The target is a MmcQ/YjbR family DNA-binding protein from Nocardia, or possibly one domain of it. Its site is a largely hydrophobic surface formed by the N-terminal segment, nearby loops and helices, with a few charged residues among them.

Target sequence: MPIFKVAGKLFLTLPEEETSMAVRCPIVDRDELVLAEPAKFWIADHEANNPWVRVRLAALDDREELTAIVTDSWRLAAPRALLEDAGS

The starting binder was a 121-residue nanobody, numbered here sequentially rather than by an antibody scheme: EVQLVESGGGLVQPGGSLRLSCAASGRDFFIVYVGWFRQAPGKGRELVASILFEVGETYYPDSVEGRFTISRDNAKRMVYLQMNSLRAEDTAVYYCAALVLLPDRTLKEYWGQGTQVTVSS

Predicted structure:
Amino acid sequence: MPIFKVAGKLFLTLPEEETSMAVRCPIVDRDELVLAEPAKFWIADHEANNPWVRVRLAALDDREELTAIVTDSWRLAAPRALLEDAGS
Amino acid sequence: EVQLVESGGGLVQPGGSLRLSCAASGRDFFIVYVGWFRQAPGKGRELVASILFEVGETYYPDSVEGRFTISRDNAKRMVYLQMNSLRAEDTAVYYCAALVLLPDRTLKEYWGQGTQVTVSS
Repeated sequence: MPIFKVAGKLFLTLPEEETSMAVRCPIVDRDELVLAEPAKFWIADHEANNPWVRVRLAALDDREELTAIVTDSWRLAAPRALLEDAGS
Repeated sequence: EVQLVESGGGLVQPGGSLRLSCAASGRDFFIVYVGWFRQAPGKGRELVASILFEVGETYYPDSVEGRFTISRDNAKRMVYLQMNSLRAEDTAVYYCAALVLLPDRTLKEYWGQGTQVTVSS
């Protein structure tokens, strides 16, 4: 059961192997990430038209990078009122 | 190995308050996300509060907004749920669940065993 929702919307999913994750990312930004850092980011074939990116956890530099990626996805899924309270 | 243990459940009158605690124990782990969930008899589990552990951002569904507050203590690896203005429909088993990064760079979800909250006059 996915526990990774905000406002009823998924912001993170875990594939079977738990060595990667999928997070929300605008398509333009996602395409740039994959081009610039293909060791870290890729696009699943069936997600080409959806604003999601796959992240290889072992390739991330540190915990701060992980936190930033997860936080960005959370904020994309969050209600507008919640974002205003968090100080966007 | 990571373990989550809930405490603070009990019997309370409508309008009353309870504070739940979730203690995370283990070695060499990094908490990414924690949620409080509840399950009433015959119903599915539902999220009632969540927090991004490092940055402290929170979310609440409408059913508990303004009544429940999630908080955390990074140093003690504790998460709390303050429940105010309790109603009979808040009666459920309450669970904490966490998304944790392990030293081998895997993300795993862990669940506590649950604590009963009963709101009855």

All structures and effects below were computed, and none was measured in an experiment. Mutated residues always belong to the binder, and each round was compared with the current lead, initially the starting design.

Round 1 changed Phe30 to Asp in CDR1 and Leu99 to Ala in CDR3. The predicted effect was negative. Asp30 formed a salt bridge with target Arg63, against which the phenylalanine had rested. Ala99 kept target Phe4 but no longer reached Leu12, and binder Leu107 shifted its contacts. Lost hydrophobic packing may have outweighed the new charge pair.

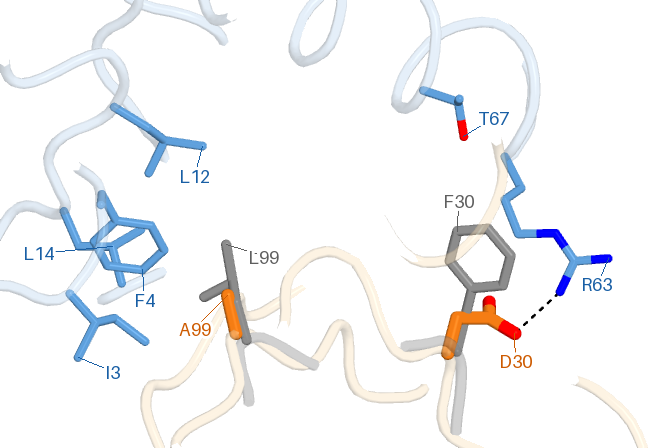
Leu99 to Ala and Phe30 to Asp near target Phe4, Leu12 and Arg63, with old side chains gray, new ones orange and target residues blue. These views use one predicted model apiece and draw its polar contacts as dashes; the description keeps to bonds found in a majority of the models.

Round 2 tried Leu99 to Phe alone, and the variant scored below the current lead. The ring added target Leu14 to Phe4 and Leu12, but binder Leu107 lost touch with target Met21. A larger residue here may disturb its neighbors despite reaching more of the target.

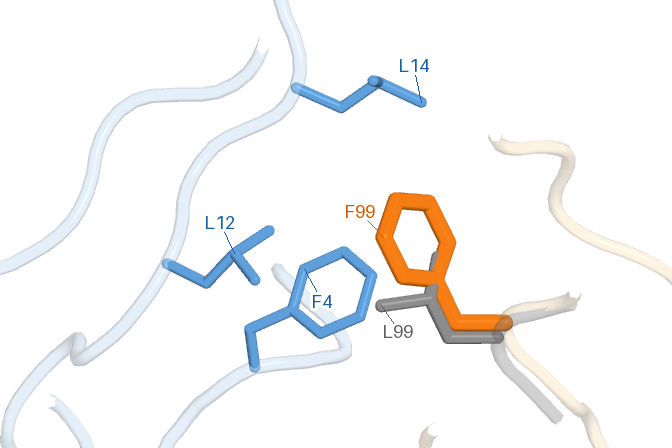
Leu99 to Phe beside target Phe4, Leu12 and Leu14.

Round 3 paired Tyr33 to Lys in CDR1 with Thr58 to Asp in CDR2. This variant was far inferior by the score, and no reliable binding pose emerged. Tyr33 had hydrogen-bonded to the backbone of target Ile3 while nestling among Ile3, Phe4, Phe11 and Trp74, whereas Thr58 only grazed the target. Placing a charge in that aromatic cluster is the likelier cause, though the two mutations were not separated.

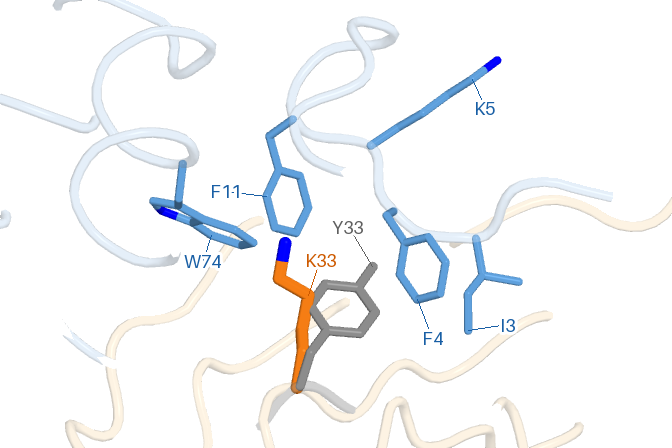
Tyr33 to Lys, laid onto the earlier pose, with target Ile3, Phe4, Phe11 and Trp74.

Round 4 introduced Leu52 to Trp in CDR2 and Leu107 to Val in CDR3, which together were predicted to impair binding severely. Again the complex could not be modelled with confidence. Leu52 had lain against target Thr71 and Trp74. Leu107 had contacted target Leu14, Met21 and Leu57 and shared a backbone hydrogen bond with Glu18. Tryptophan may have been too bulky, valine too short, or both.

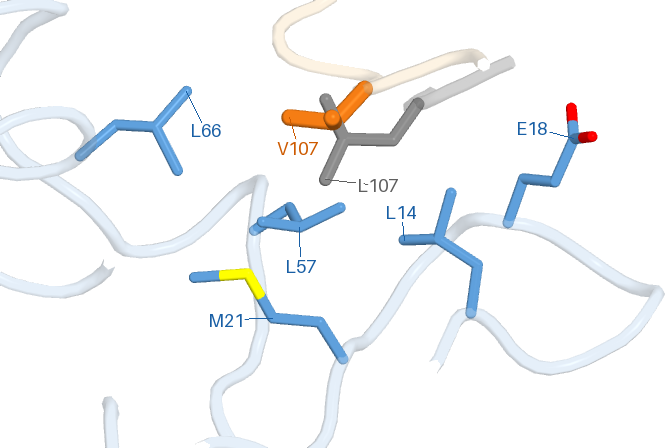
Leu107 to Val among target Leu14, Glu18, Met21 and Leu57.

Round 5, Ser50 to Leu in CDR2, gave what was expected to be a weaker binder. Serine had only brushed target Lys5 and Trp74. Leucine packed against Trp74, but binder Tyr33 lost that contact, along with its packing and hydrogen bond to target Ile3. The added bulk apparently displaced a more useful residue.

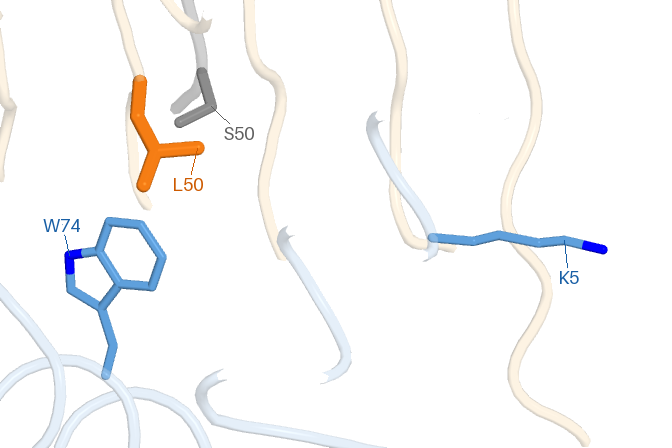
Ser50 to Leu near target Lys5 and Trp74.

Round 6 combined Phe30 to Glu with Thr106 to Asn in CDR3 and scored below the current lead. Glu30 made a salt bridge with target Arg63, while Asn106 gave up most of threonine's contact with target Glu18. As in round 1, an acid at position 30 found its partner without the variant improving, but in both cases a second mutation clouded the cause.

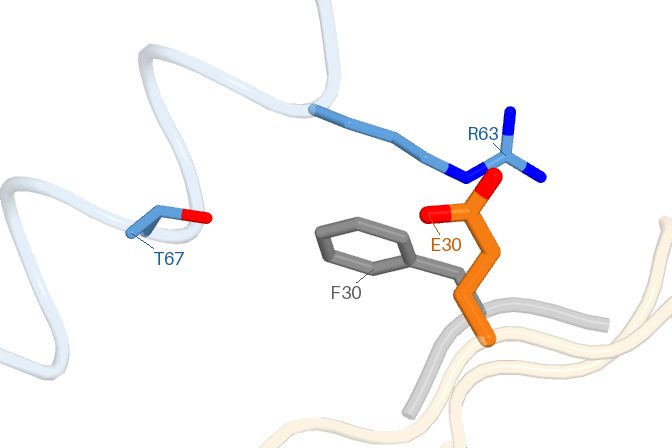
Phe30 to Glu near target Arg63 and Thr67.

In round 7, Tyr59 to Phe in CDR2 accompanied Leu99 to Phe, and the predicted effect was negative. Phe59 retained target Val6, Ala7 and Trp74 and added Leu82. Phe99 again reached target Leu14, while binder framework residue Trp111 lost target Ile3. Since Phe99 had been unfavorable alone, this said little about the tyrosine hydroxyl.

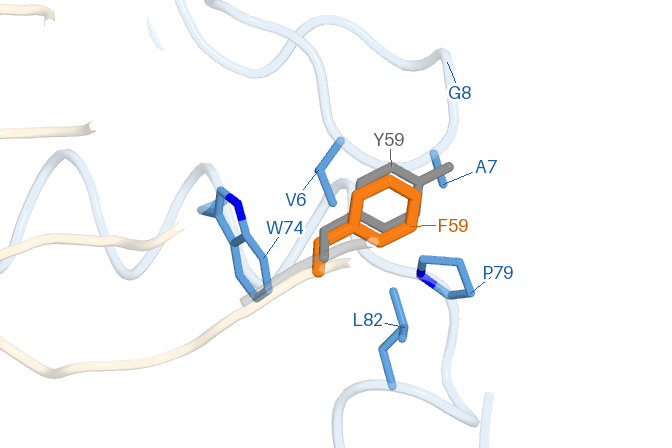
Tyr59 to Phe with target Val6, Ala7, Trp74 and Leu82.

Round 8 shortened Glu109 to Asp in CDR3, leaving the score essentially unchanged. Glutamate had skimmed target Met1, Ile3 and Phe4, and aspartate settled against Ile3. Neither acid is a natural match for these nonpolar side chains. The current lead was kept.

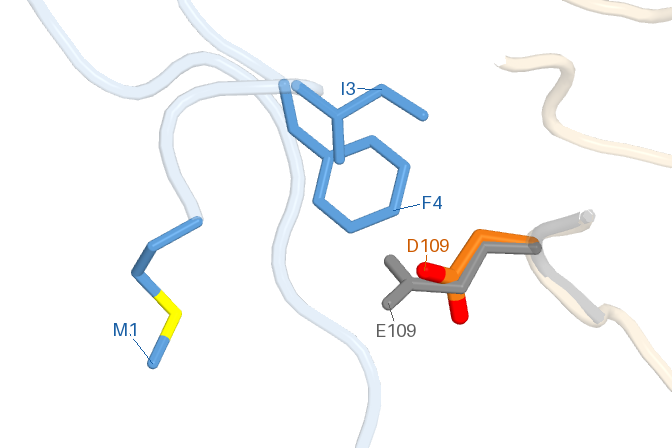
Glu109 to Asp near target Met1, Ile3 and Phe4.

Round 9 tested Tyr59 to Val, which scored about level with the current lead and was not adopted. Valine held on to target Val6 and Trp74 and lost Ala7, suggesting that a modest hydrophobic residue could do most of the ring's work.

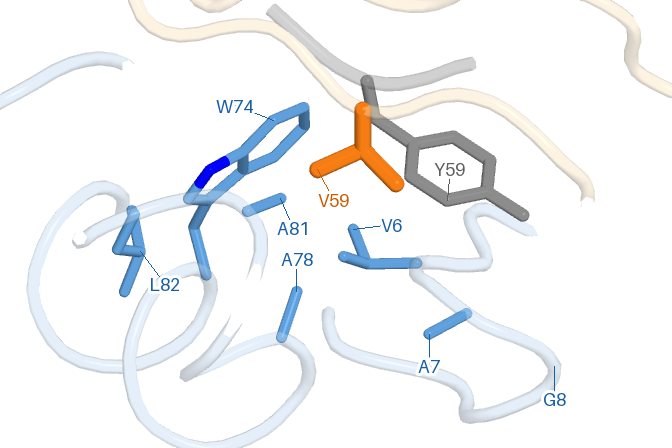
Tyr59 to Val with target Val6, Ala7 and Trp74.

Round 10 made two CDR3 mutations, Leu101 to Phe and Thr106 to Arg. They were predicted to improve binding, and the variant became the current lead. Phe101 kept leucine's contact with target Leu66 and extended to Leu57. Arg106 stayed against target Glu18 and added a salt bridge that threonine could not make. Either the fuller packing or the charge pairing could have helped.

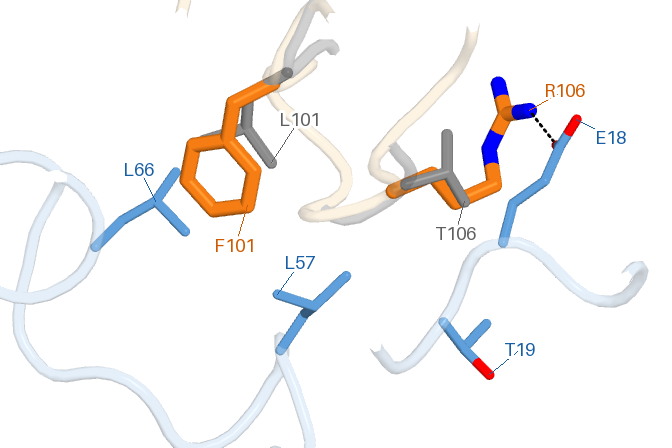
Thr106 to Arg and Leu101 to Phe with target Glu18, Leu57 and Leu66.

Round 11 added Lys108 to Arg and Glu109 to Leu, also in CDR3. The result was superior by the score, and both were carried forward. Lys108 had simply leaned on target Glu18, whereas Arg108 formed a salt bridge with it as Arg106 lost its own. Leu109 contacted target Phe4 as well as Ile3. Because the salt bridge only changed hands, replacing an acid beside hydrophobic residues is an attractive explanation, although it was not tested alone.

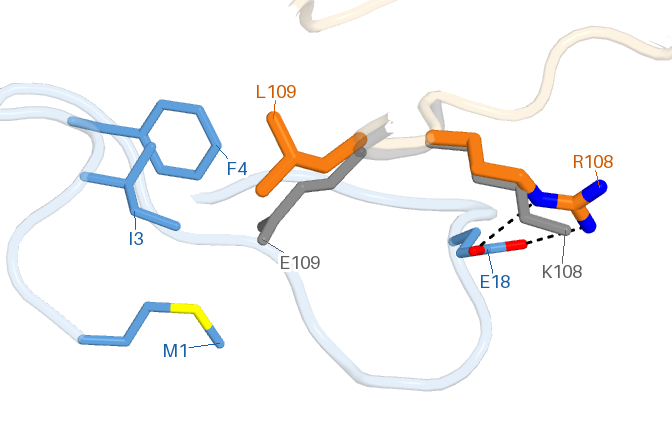
Glu109 to Leu and Lys108 to Arg with target Ile3, Phe4 and Glu18.

Round 12 changed Tyr33 to Met, and a weaker binder was expected. Methionine still touched target Phe4 and Phe11 but lost Trp74 and the hydrogen bond to the Ile3 backbone. Binder Phe30 and Phe101 also shed contacts. Hydrophobicity alone seemed insufficient where tyrosine supplied both a flat ring and a hydroxyl.

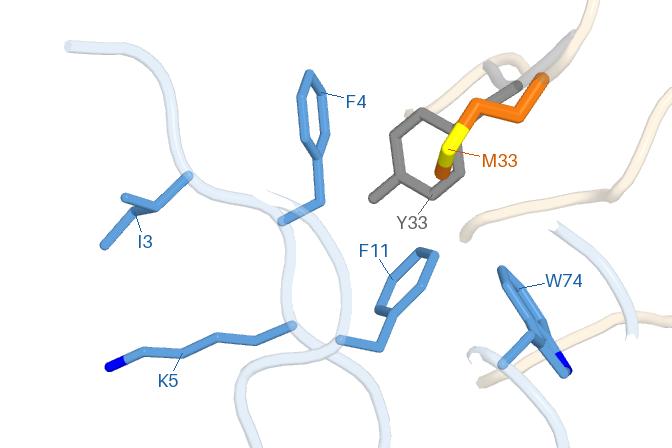
Tyr33 to Met among target Ile3, Phe4, Phe11 and Trp74.

Round 13 joined Phe29 to Trp in CDR1 with Leu99 to Phe and scored far below the current lead. Neither residue at position 29 contacted the target consistently, and Phe99 touched the same target Phe4, Leu12 and Leu14 that leucine by now reached. Phe99 had been unfavorable before, but the contacts did not explain so large a drop.

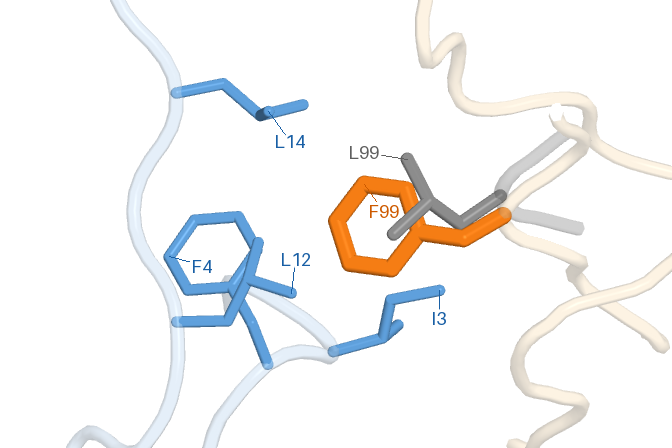
Leu99 to Phe with target Ile3, Phe4, Leu12 and Leu14.

Round 14 removed a side chain with Leu52 to Gly. The predicted effect was positive, making this the current lead. Leucine's contacts with target Thr71 and Trp74 vanished, as did a salt bridge between binder Glu57 and target Arg75. However, binder Tyr33 traded target Phe4 for Ile3 and gained a hydrogen bond to Trp74, while framework Phe37 reached target Pro2. The freed space or added flexibility may have let the surfaces settle together better.

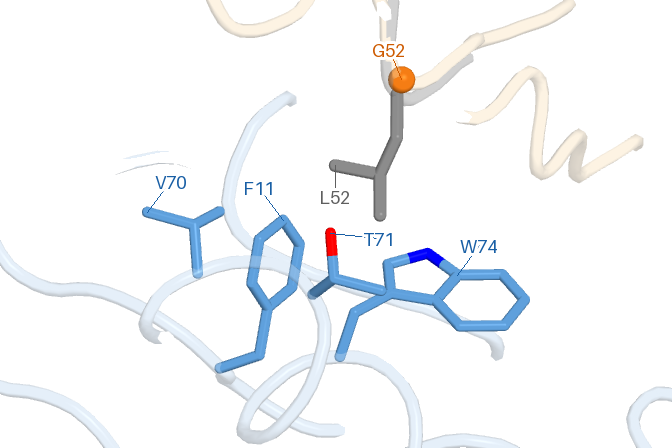
Leu52 to Gly near target Thr71 and Trp74.

Round 15 brought together Tyr33 to Glu and Tyr59 to Phe, with a strongly negative predicted effect. Glu33 touched only target Phe4, abandoning Ile3, Phe11 and Trp74, including the hydrogen bond. Phe59 exchanged target Leu82 for Lys5, and binder Phe37 and Leu109 both lost target Ile3. In light of round 12, losing Tyr33 was probably the main cost.

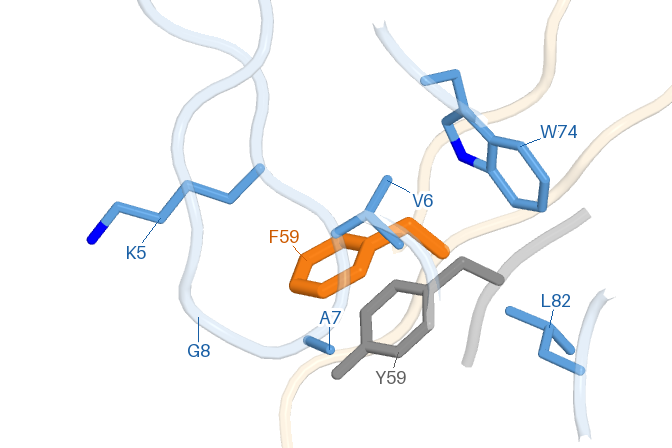
Tyr59 to Phe with target Lys5, Val6, Ala7 and Leu82.

Round 16 changed Tyr59 to Arg, which was predicted to impair binding greatly. The pose shifted, and arginine lay against target Trp74 and Ala78 instead of Val6, Ala7 and Leu82. Binder Glu57 regained its salt bridge with target Arg75, but binder Tyr33 and Phe37 lost target Ile3. A patch that had accepted valine seemed unsuited to a long, charged side chain.

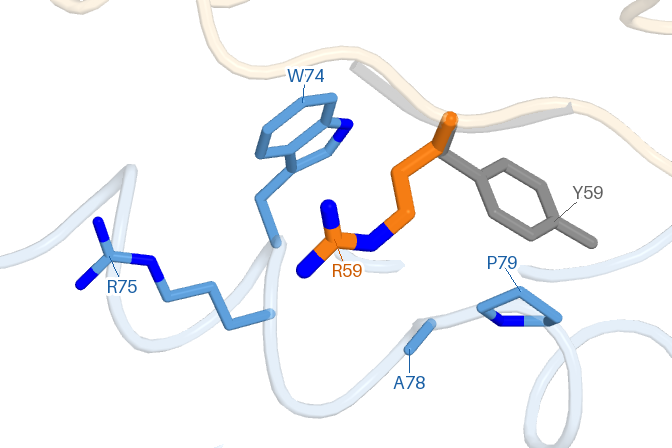
Tyr59 to Arg, with the old binder laid onto the new pose, near target Trp74, Arg75 and Ala78.

The best design was therefore the one from round 14, carrying Leu52 to Gly, Leu101 to Phe, Thr106 to Arg, Lys108 to Arg and Glu109 to Leu. It scored far above the starting design, and its interface was predicted with confidence.

Final sequence: EVQLVESGGGLVQPGGSLRLSCAASGRDFFIVYVGWFRQAPGKGRELVASIGFEVGETYYPDSVEGRFTISRDNAKRMVYLQMNSLRAEDTAVYYCAALVFLPDRRLRLYWGQGTQVTVSS

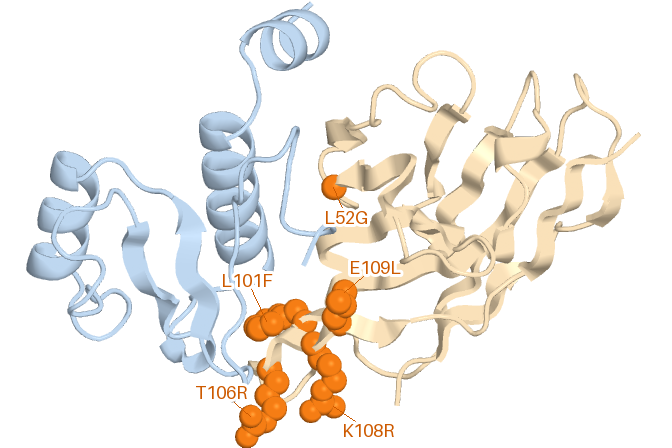
The final complex, with the target pale blue, the binder pale orange and the side chains that differ from the start as orange spheres.

For this target, the predictions favor a tyrosine at binder position 33, set among target Ile3, Phe11 and Trp74, with small residues at 50 and 52 that appear to leave it room. They favor nonpolar side chains of fitting size around it: tyrosine or a smaller hydrophobe at 59 against target Val6, and leucine at 99 against target Phe4 and Leu12. The best design also kept Phe30 on target Arg63 and Leu107 on target Leu14, Met21 and Leu57. Paired mutations supported Phe101 against target Leu66, Leu109 against target Ile3, and arginines at 106 and 108 near target Glu18. The predictions argue against replacing Tyr33, putting arginine at 59, or adding bulk at 50 or 99. An extra contact or salt bridge was no sure gain, especially when existing hydrophobic packing was lost with it.